The target is a bacterial phage tail protein.

Target sequence: MPKNYLTKEQILAADDSAFEDVSVPEWGGTVRVRRLSAAEKDAFEASLTIIHQQGGTVVQKPNMVNVRAKLAVRCIVDENGERIFEENEIADLGRKSGAALDRVVAAAKRLNRMSEADLQEMVQGLKNDQPAASPTA

Starting minibinder sequence: SLVDGAIQSVDKIKSQLPDSPKAQKTLQDVRDNLEKIKRLIEADPSLRRRYNKSIRRLMRKLQRILLLALPLNFGDNPTEEEQDEMAVTYTDD

Here is the predicted structure of the unmutated complex.
Amino acid sequence: MPKNYLTKEQILAADDSAFEDVSVPEWGGTVRVRRLSAAEKDAFEASLTIIHQQGGTVVQKPNMVNVRAKLAVRCIVDENGERIFEENEIADLGRKSGAALDRVVAAAKRLNRMSEADLQEMVQGLKNDQPAASPTA
Amino acid sequence: SLVDGAIQSVDKIKSQLPDSPKAQKTLQDVRDNLEKIKRLIEADPSLRRRYNKSIRRLMRKLQRILLLALPLNFGDNPTEEEQDEMAVTYTDD
Repeated sequence: MPKNYLTKEQILAADDSAFEDVSVPEWGGTVRVRRLSAAEKDAFEASLTIIHQQGGTVVQKPNMVNVRAKLAVRCIVDENGERIFEENEIADLGRKSGAALDRVVAAAKRLNRMSEADLQEMVQGLKNDQPAASPTA
Repeated sequence: SLVDGAIQSVDKIKSQLPDSPKAQKTLQDVRDNLEKIKRLIEADPSLRRRYNKSIRRLMRKLQRILLLALPLNFGDNPTEEEQDEMAVTYTDD
């Protein structure tokens, strides 16, 4: 008997969401933090890099102002899982206590595999991604 | 060149990553491999085409480490000047 594989309908219907409720004493309450969809994670990562190309020269540099708030705006949700901040509110959130925002962002990093531990795994993964330096054809 | 951009990225990652002997060894090994590839291409420029796709893939991953993962975990709201210092500049040939 062949192994049962998921159908398209089963994949799309599956609830693969995740969240963590975070106590933020500085704000007097609890904040729900969610895992991003693949598309939302890709959009966030794209927002953090500026690429300029003129002729044959490429310049890649970070766009990291308010990076913690950029992540938090996308991850903070209400009890129904709906975002409560809009992207034009990143600066407002960025003006809040860094310590308070860091509590929220730590949960967002865990849920989205962006923590320091994940960084270490990314570095180790480079072993498998590099081309072989072979002089033979 | 792409290989120069990759070496530059590895060096910036090494300078910004907290002291971790395992991570630094891996980064050094990657750097050494890129230097070998660079010398192979210098000796036979036709090899550039063979390596460029793989080096672009590696560069993309190095940039995610350098420009996303490191700043997100160890950076504080950087100045424009600090961001310019993290920039990687190379020729895409």

All structures here were predicted and all outcomes came from comparing the predicted interfaces, so nothing was measured.

## Mutant 1: position 51

The first substitution changed tyrosine 51 to aspartate in the binder's third helix, where the tyrosine lay against target Pro131 and hydrogen-bonded to the backbone of Ala132. This was predicted to weaken binding greatly, so the starting design remained the running best. Asp51 made no stable contact, and the second helix's contacts shifted. A charged carboxylate may be poorly suited to a place beside nonpolar Pro131.

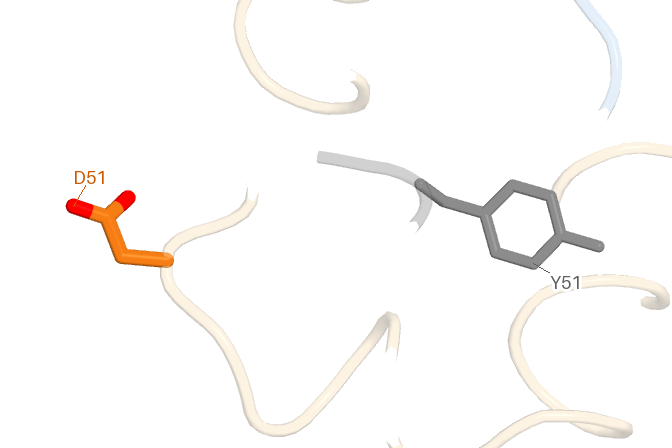
Tyrosine 51 (gray) to aspartate (orange), with the old binder overlaid on the new pose and no target residue (blue in the close-ups) near enough to draw. In every panel, a dashed line is a polar contact in that particular model; the text follows the consensus of the predictions, so the two can differ.

## Mutant 2: position 92

Near the binder's C-terminus, a backbone hydrogen bond joined Asp92 to target Gly56. Changing aspartate 92 to tyrosine left predicted binding about the same. The tyrosine kept that bond, touched Gln53, Gly56 and Val58, and hydrogen-bonded to Gln53. Extra contacts at a chain end may count for little.

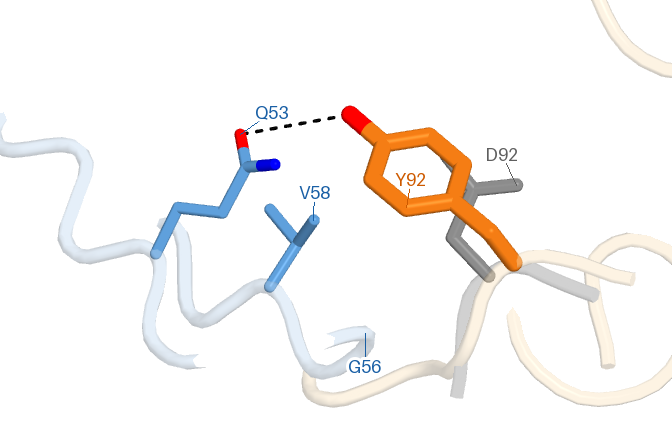
Aspartate 92 to tyrosine, with target Gln53, Gly56 and Val58.

## Mutant 3: position 27

Next came leucine 27 to glutamate, at a second-helix position that rested on target Val123. The mutant was far inferior by the score. It could not be placed reliably on the target, so its contacts are unknown. Burying a charge against a hydrophobic surface is costly, which is a plausible explanation.

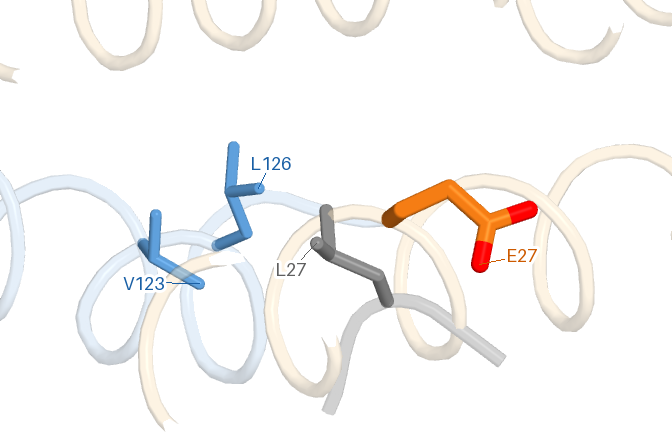
Leucine 27 to glutamate, overlaid on the earlier design's pose, with target Val123 and Leu126.

## Mutant 4: position 83

In the fourth helix, Gln83 touched target Pro62 and hydrogen-bonded to the backbone of Met64. With glutamine 83 changed to leucine, the design ranked about the same. Leucine gave up both interactions but leaned on Met64, so a nonpolar contact may have offset the lost bond.

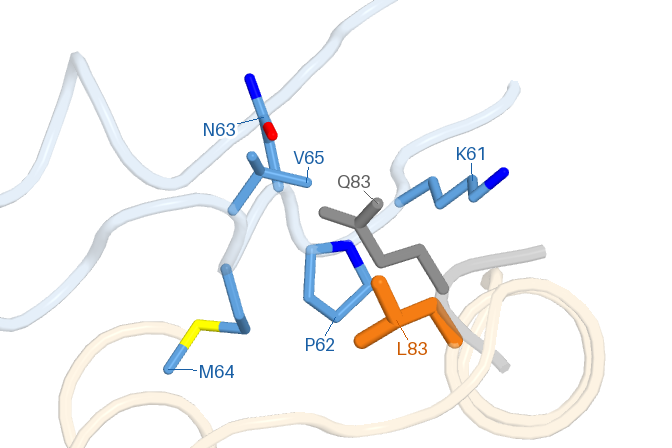
Glutamine 83 to leucine, with target Lys61 through Val65.

## Mutant 5: position 51

This mutant changed tyrosine 51 to alanine, removing the side chain that met target Pro131 and the Ala132 backbone. Expected affinity hardly moved. Alanine had no lasting contact, although binder Ile55 now reached Pro131. The tyrosine therefore seemed dispensable, and the earlier penalty probably came from aspartate itself, through its charge or its poor fit in a helix.

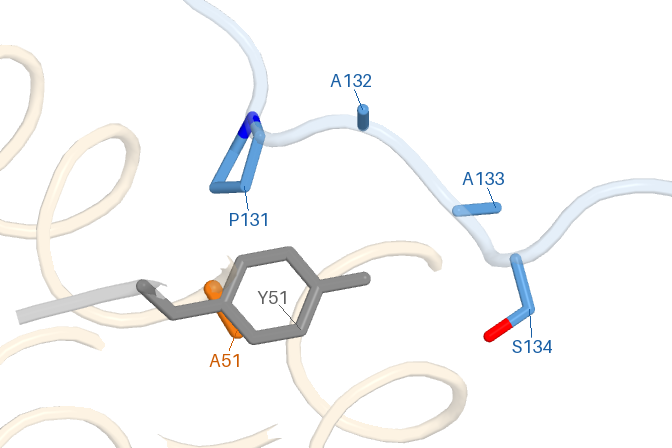
Tyrosine 51 to alanine, with target Pro131 through Ser134.

## Mutant 6: position 26

Thr26, in the second helix, sat against target Val123, Gln124 and Lys127 and hydrogen-bonded to Gln124. Substituting threonine 26 to isoleucine had no clear effect on predicted binding. Isoleucine, also branched close to the backbone, touched the same residues without the bond, suggesting that shape mattered more than the hydroxyl.

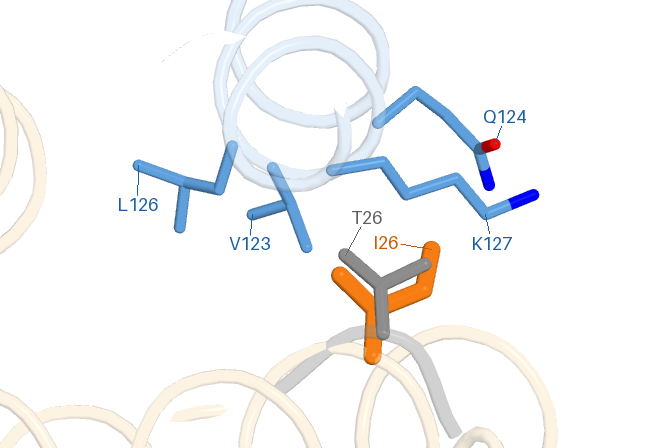
Threonine 26 to isoleucine, with target Val123, Gln124, Leu126 and Lys127.

## Mutant 7: position 29

Further along that helix, aspartate 29 to serine replaced a residue that only grazed target Gln130. The mutant ranked level with the running best. Serine was just as marginal a contact, so the charge here apparently contributed little.

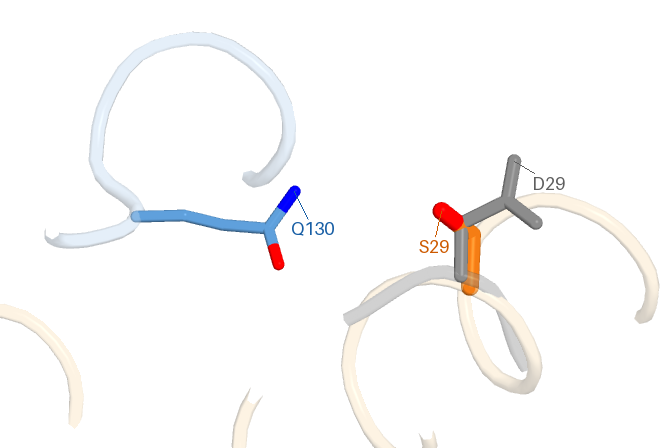
Aspartate 29 to serine, with target Gln130.

## Mutant 8: position 65

Ile65, in the third helix, nestled among target Met122, Val123 and Leu126. The change of isoleucine 65 to phenylalanine was expected to reduce affinity. The ring kept Met122 and Val123 but lost Leu126, while binder Ala69 came away from Leu119 and Met122. The bulkier side chain probably disturbed a close fit, despite being hydrophobic.

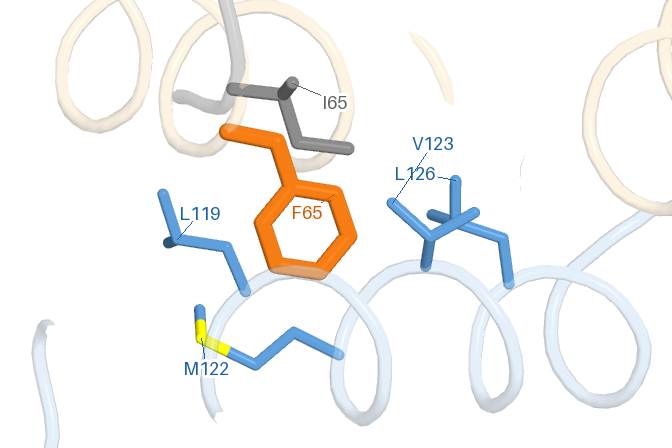
Isoleucine 65 to phenylalanine, with target Leu119, Met122, Val123 and Leu126.

## Mutant 9: position 90

Tyrosine 90 to lysine altered the binder's strand, where the tyrosine paired with target Val58 through the backbone and also packed against it. The substitution was predicted to diminish binding. The backbone bond survived but the packing did not, suggesting that a flexible, charged chain covered the valine less well than a ring.

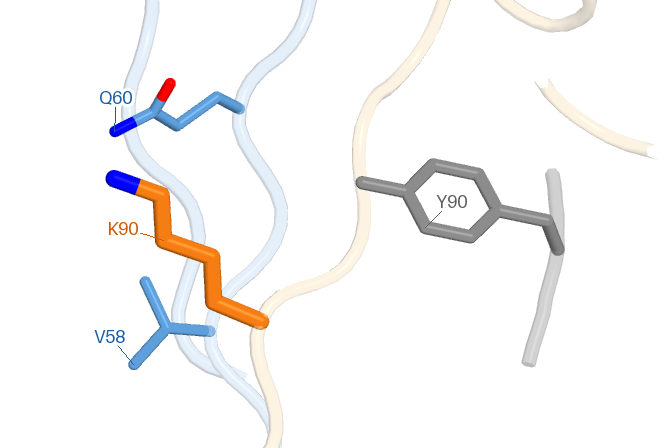
Tyrosine 90 to lysine, with the old binder overlaid on the new pose and target Val58 and Gln60 drawn.

## Mutant 10: position 9

In the first helix, serine 9 to leucine replaced a residue with no consistent target contact. This was predicted to strengthen binding, and the mutant became the running best. Leu9 only brushed target Gln60. Elsewhere, binder Gln63 gained a hydrogen bond to Gln60 and Ile65 reached Leu119, while other contacts disappeared. These shifts did not clearly explain the gain, though leucine may have stabilized the binder's helices.

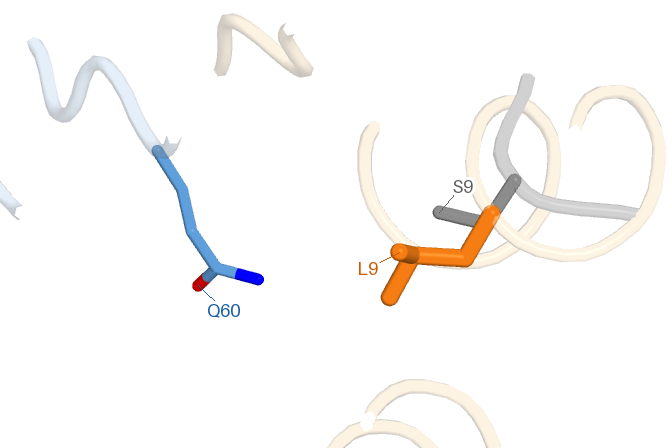
Serine 9 to leucine, with target Gln60.

## Mutant 11: position 50

With Leu9 carried forward, arginine 50 to tyrosine changed a third-helix residue that scarcely reached target Ala137. The ranking was essentially unchanged. Tyr50 and binder Leu47 both settled against Pro135, but this end of the target may be too flexible to reward extra packing.

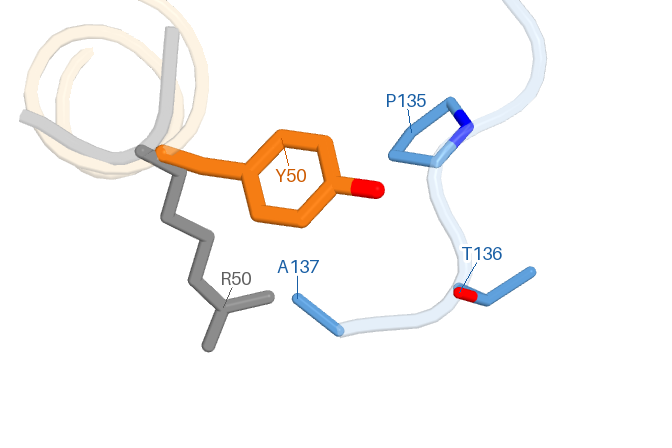
Arginine 50 to tyrosine, with target Pro135, Thr136 and Ala137.

## Mutant 12: position 62

Leu62, in the third helix, lay against target Leu126. Changing leucine 62 to tyrosine was expected to leave affinity much as it was. The tyrosine kept that contact, so there seemed to be room for a ring here, unlike at position 65.

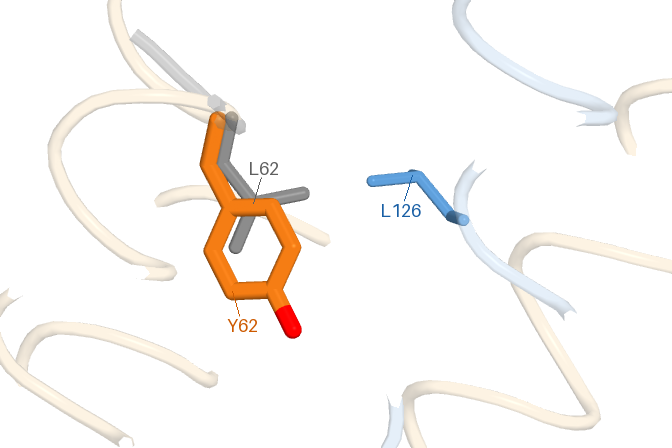
Leucine 62 to tyrosine, with target Leu126.

## Mutant 13: position 61

The substitution of lysine 61 to arginine involved the binder's salt bridge with target Asp129. By the score, the two designs were comparable. Arginine preserved both the bridge and the packing, so either long, positive side chain appeared to serve.

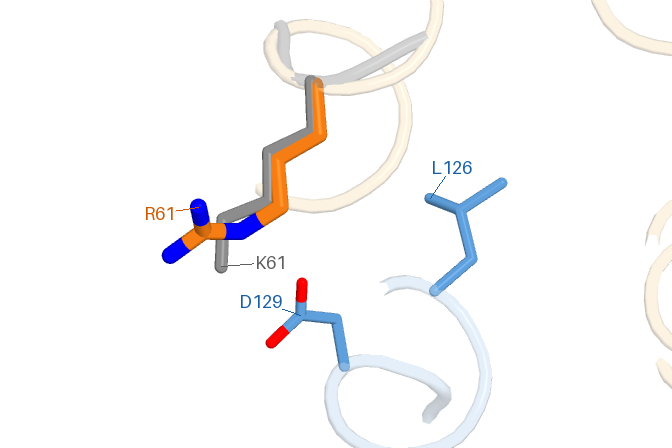
Binder lysine 61 to arginine, with target Leu126 and Asp129.

## Mutant 14: position 71

Late in the third helix, Pro71 touched target Met64. Changing proline 71 to phenylalanine was predicted to boost binding, making this the new running best. The ring left Met64 and reached target Val67, Leu71, Val105 and Lys109, while binder Leu72 gained packing with Lys109 and Leu119. Phenylalanine probably filled a largely hydrophobic pocket beyond proline's reach, and removing a proline may also have eased the helix.

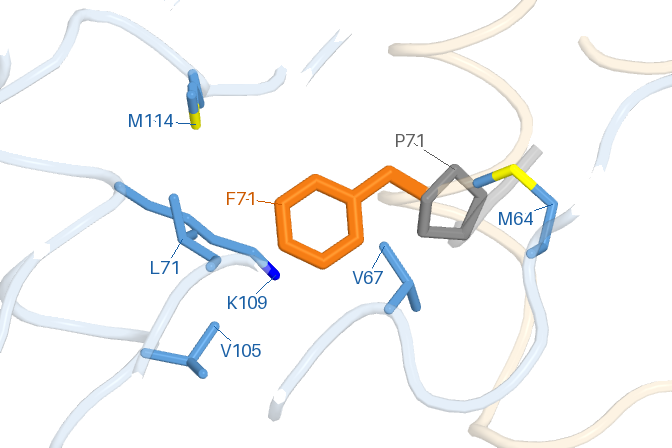
Binder proline 71 to phenylalanine, with target Met64, Val67, Leu71, Val105, Lys109 and Met114.

## Mutant 15: position 86

On the design carrying Leu9 and Phe71, methionine 86 to leucine replaced a fourth-helix residue resting on target Pro62. No real change in affinity was predicted. Leucine made the same contact, as might be expected of a similarly sized nonpolar side chain.

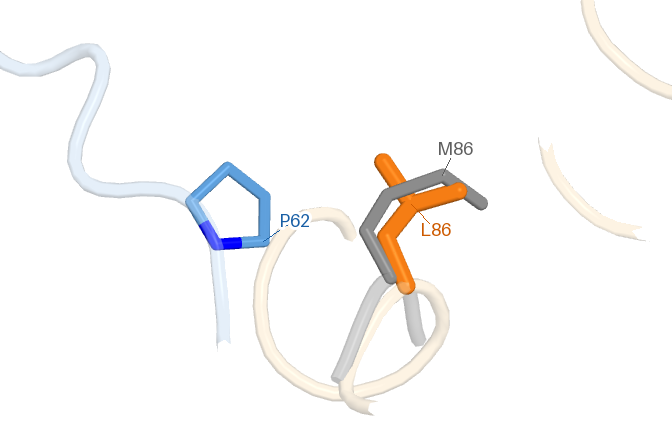
Methionine 86 to leucine, with target Pro62.

## Mutant 16: position 80

Glu80, in the same helix, formed a salt bridge with target Lys61. After the change of glutamate 80 to glutamine, the design ranked neither better nor worse. Gln80 hardly touched the lysine. Binder Asp84 also paired with Lys61, which may have made the lost bridge redundant.

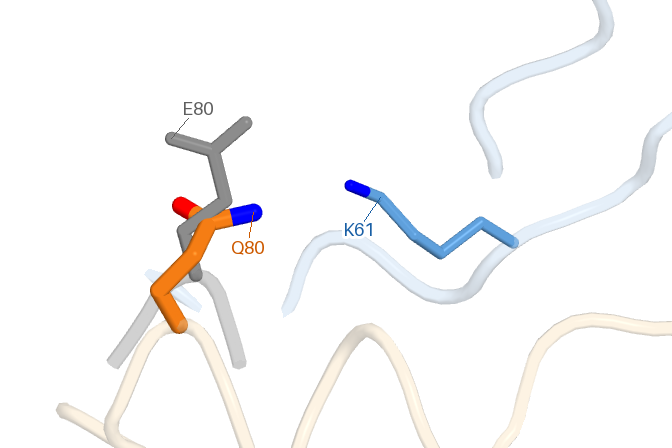
Glutamate 80 to glutamine, with target Lys61.

## Mutant 17: position 50

Arginine 50 to tyrosine was tried again, now alongside Phe71, with the arginine just skimming target Thr136 and Ala137. Predicted binding stayed about level. This time the tyrosine only grazed Ser134, consistent with a loose, peripheral part of the interface.

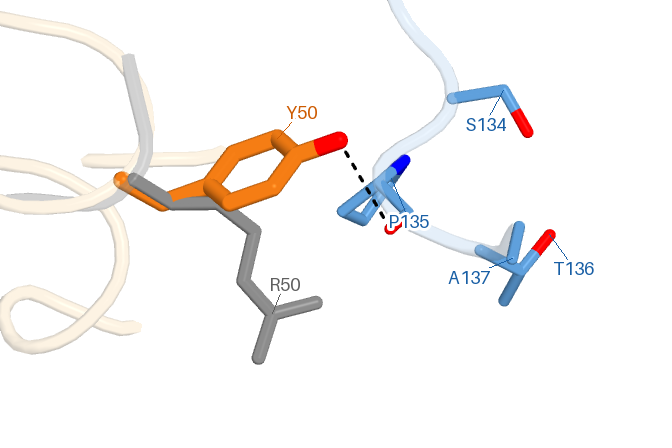
Arginine 50 to tyrosine, with target Ser134 through Ala137.

## Mutant 18: position 71

Phenylalanine 71 to arginine replaced the ring lying among target Val67, Leu71, Val105 and Lys109. The substitution was expected to reduce affinity sharply, and Phe71 was retained. Arginine touched Met64 and Val67, lost Leu71 and Val105, and brought its positive charge close to Lys109. Lost hydrophobic packing and charge repulsion probably both contributed.

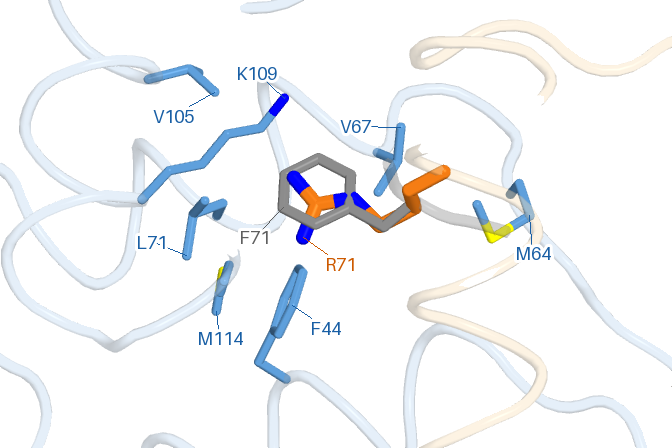
Binder phenylalanine 71 to arginine, with target Phe44, Met64, Val67, Leu71, Val105, Lys109 and Met114.

## The resulting design

The best design overall was mutant 14, which combined serine 9 to leucine with proline 71 to phenylalanine. It ranked far better than the start, and its interface was predicted with confidence.

Final sequence: SLVDGAIQLVDKIKSQLPDSPKAQKTLQDVRDNLEKIKRLIEADPSLRRRYNKSIRRLMRKLQRILLLALFLNFGDNPTEEEQDEMAVTYTDD

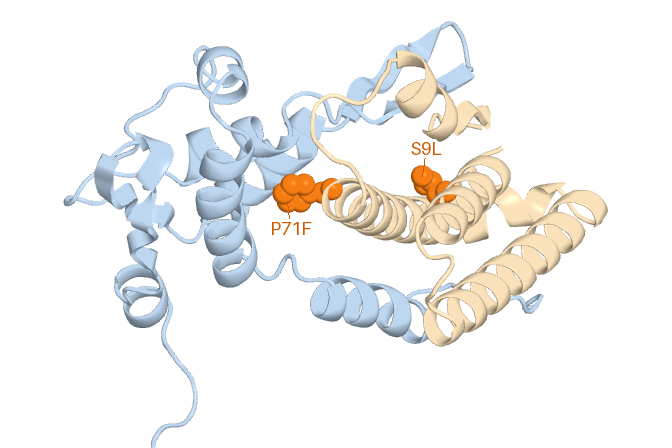
The whole final complex, with the target pale blue, the binder pale orange and the substituted side chains as orange spheres.

The predictions favored well-fitted hydrophobic side chains at the main contacts. The target pocket of Val67, Leu71, Val105 and Lys109 preferred phenylalanine at binder position 71. The target helix bearing Met122, Val123 and Leu126 was suited by leucine at 27, isoleucine at 65, and leucine or tyrosine at 62. Along the target strand, the binder's backbone pairing was best accompanied by the tyrosine ring at 90 over Val58. Leucine at 9 was also favored, for less certain reasons.

Target Asp129 accepted either lysine or arginine at binder position 61. The individual polar contacts from binder positions 26, 51, 80 and 83 appeared dispensable, and extra packing at 50 or 92 brought no predicted benefit. What the predictions disfavored was extra bulk at 65 and charge against nonpolar parts of the target: glutamate at 27, aspartate at 51, lysine at 90, and arginine at 71, where target Lys109 was also close by.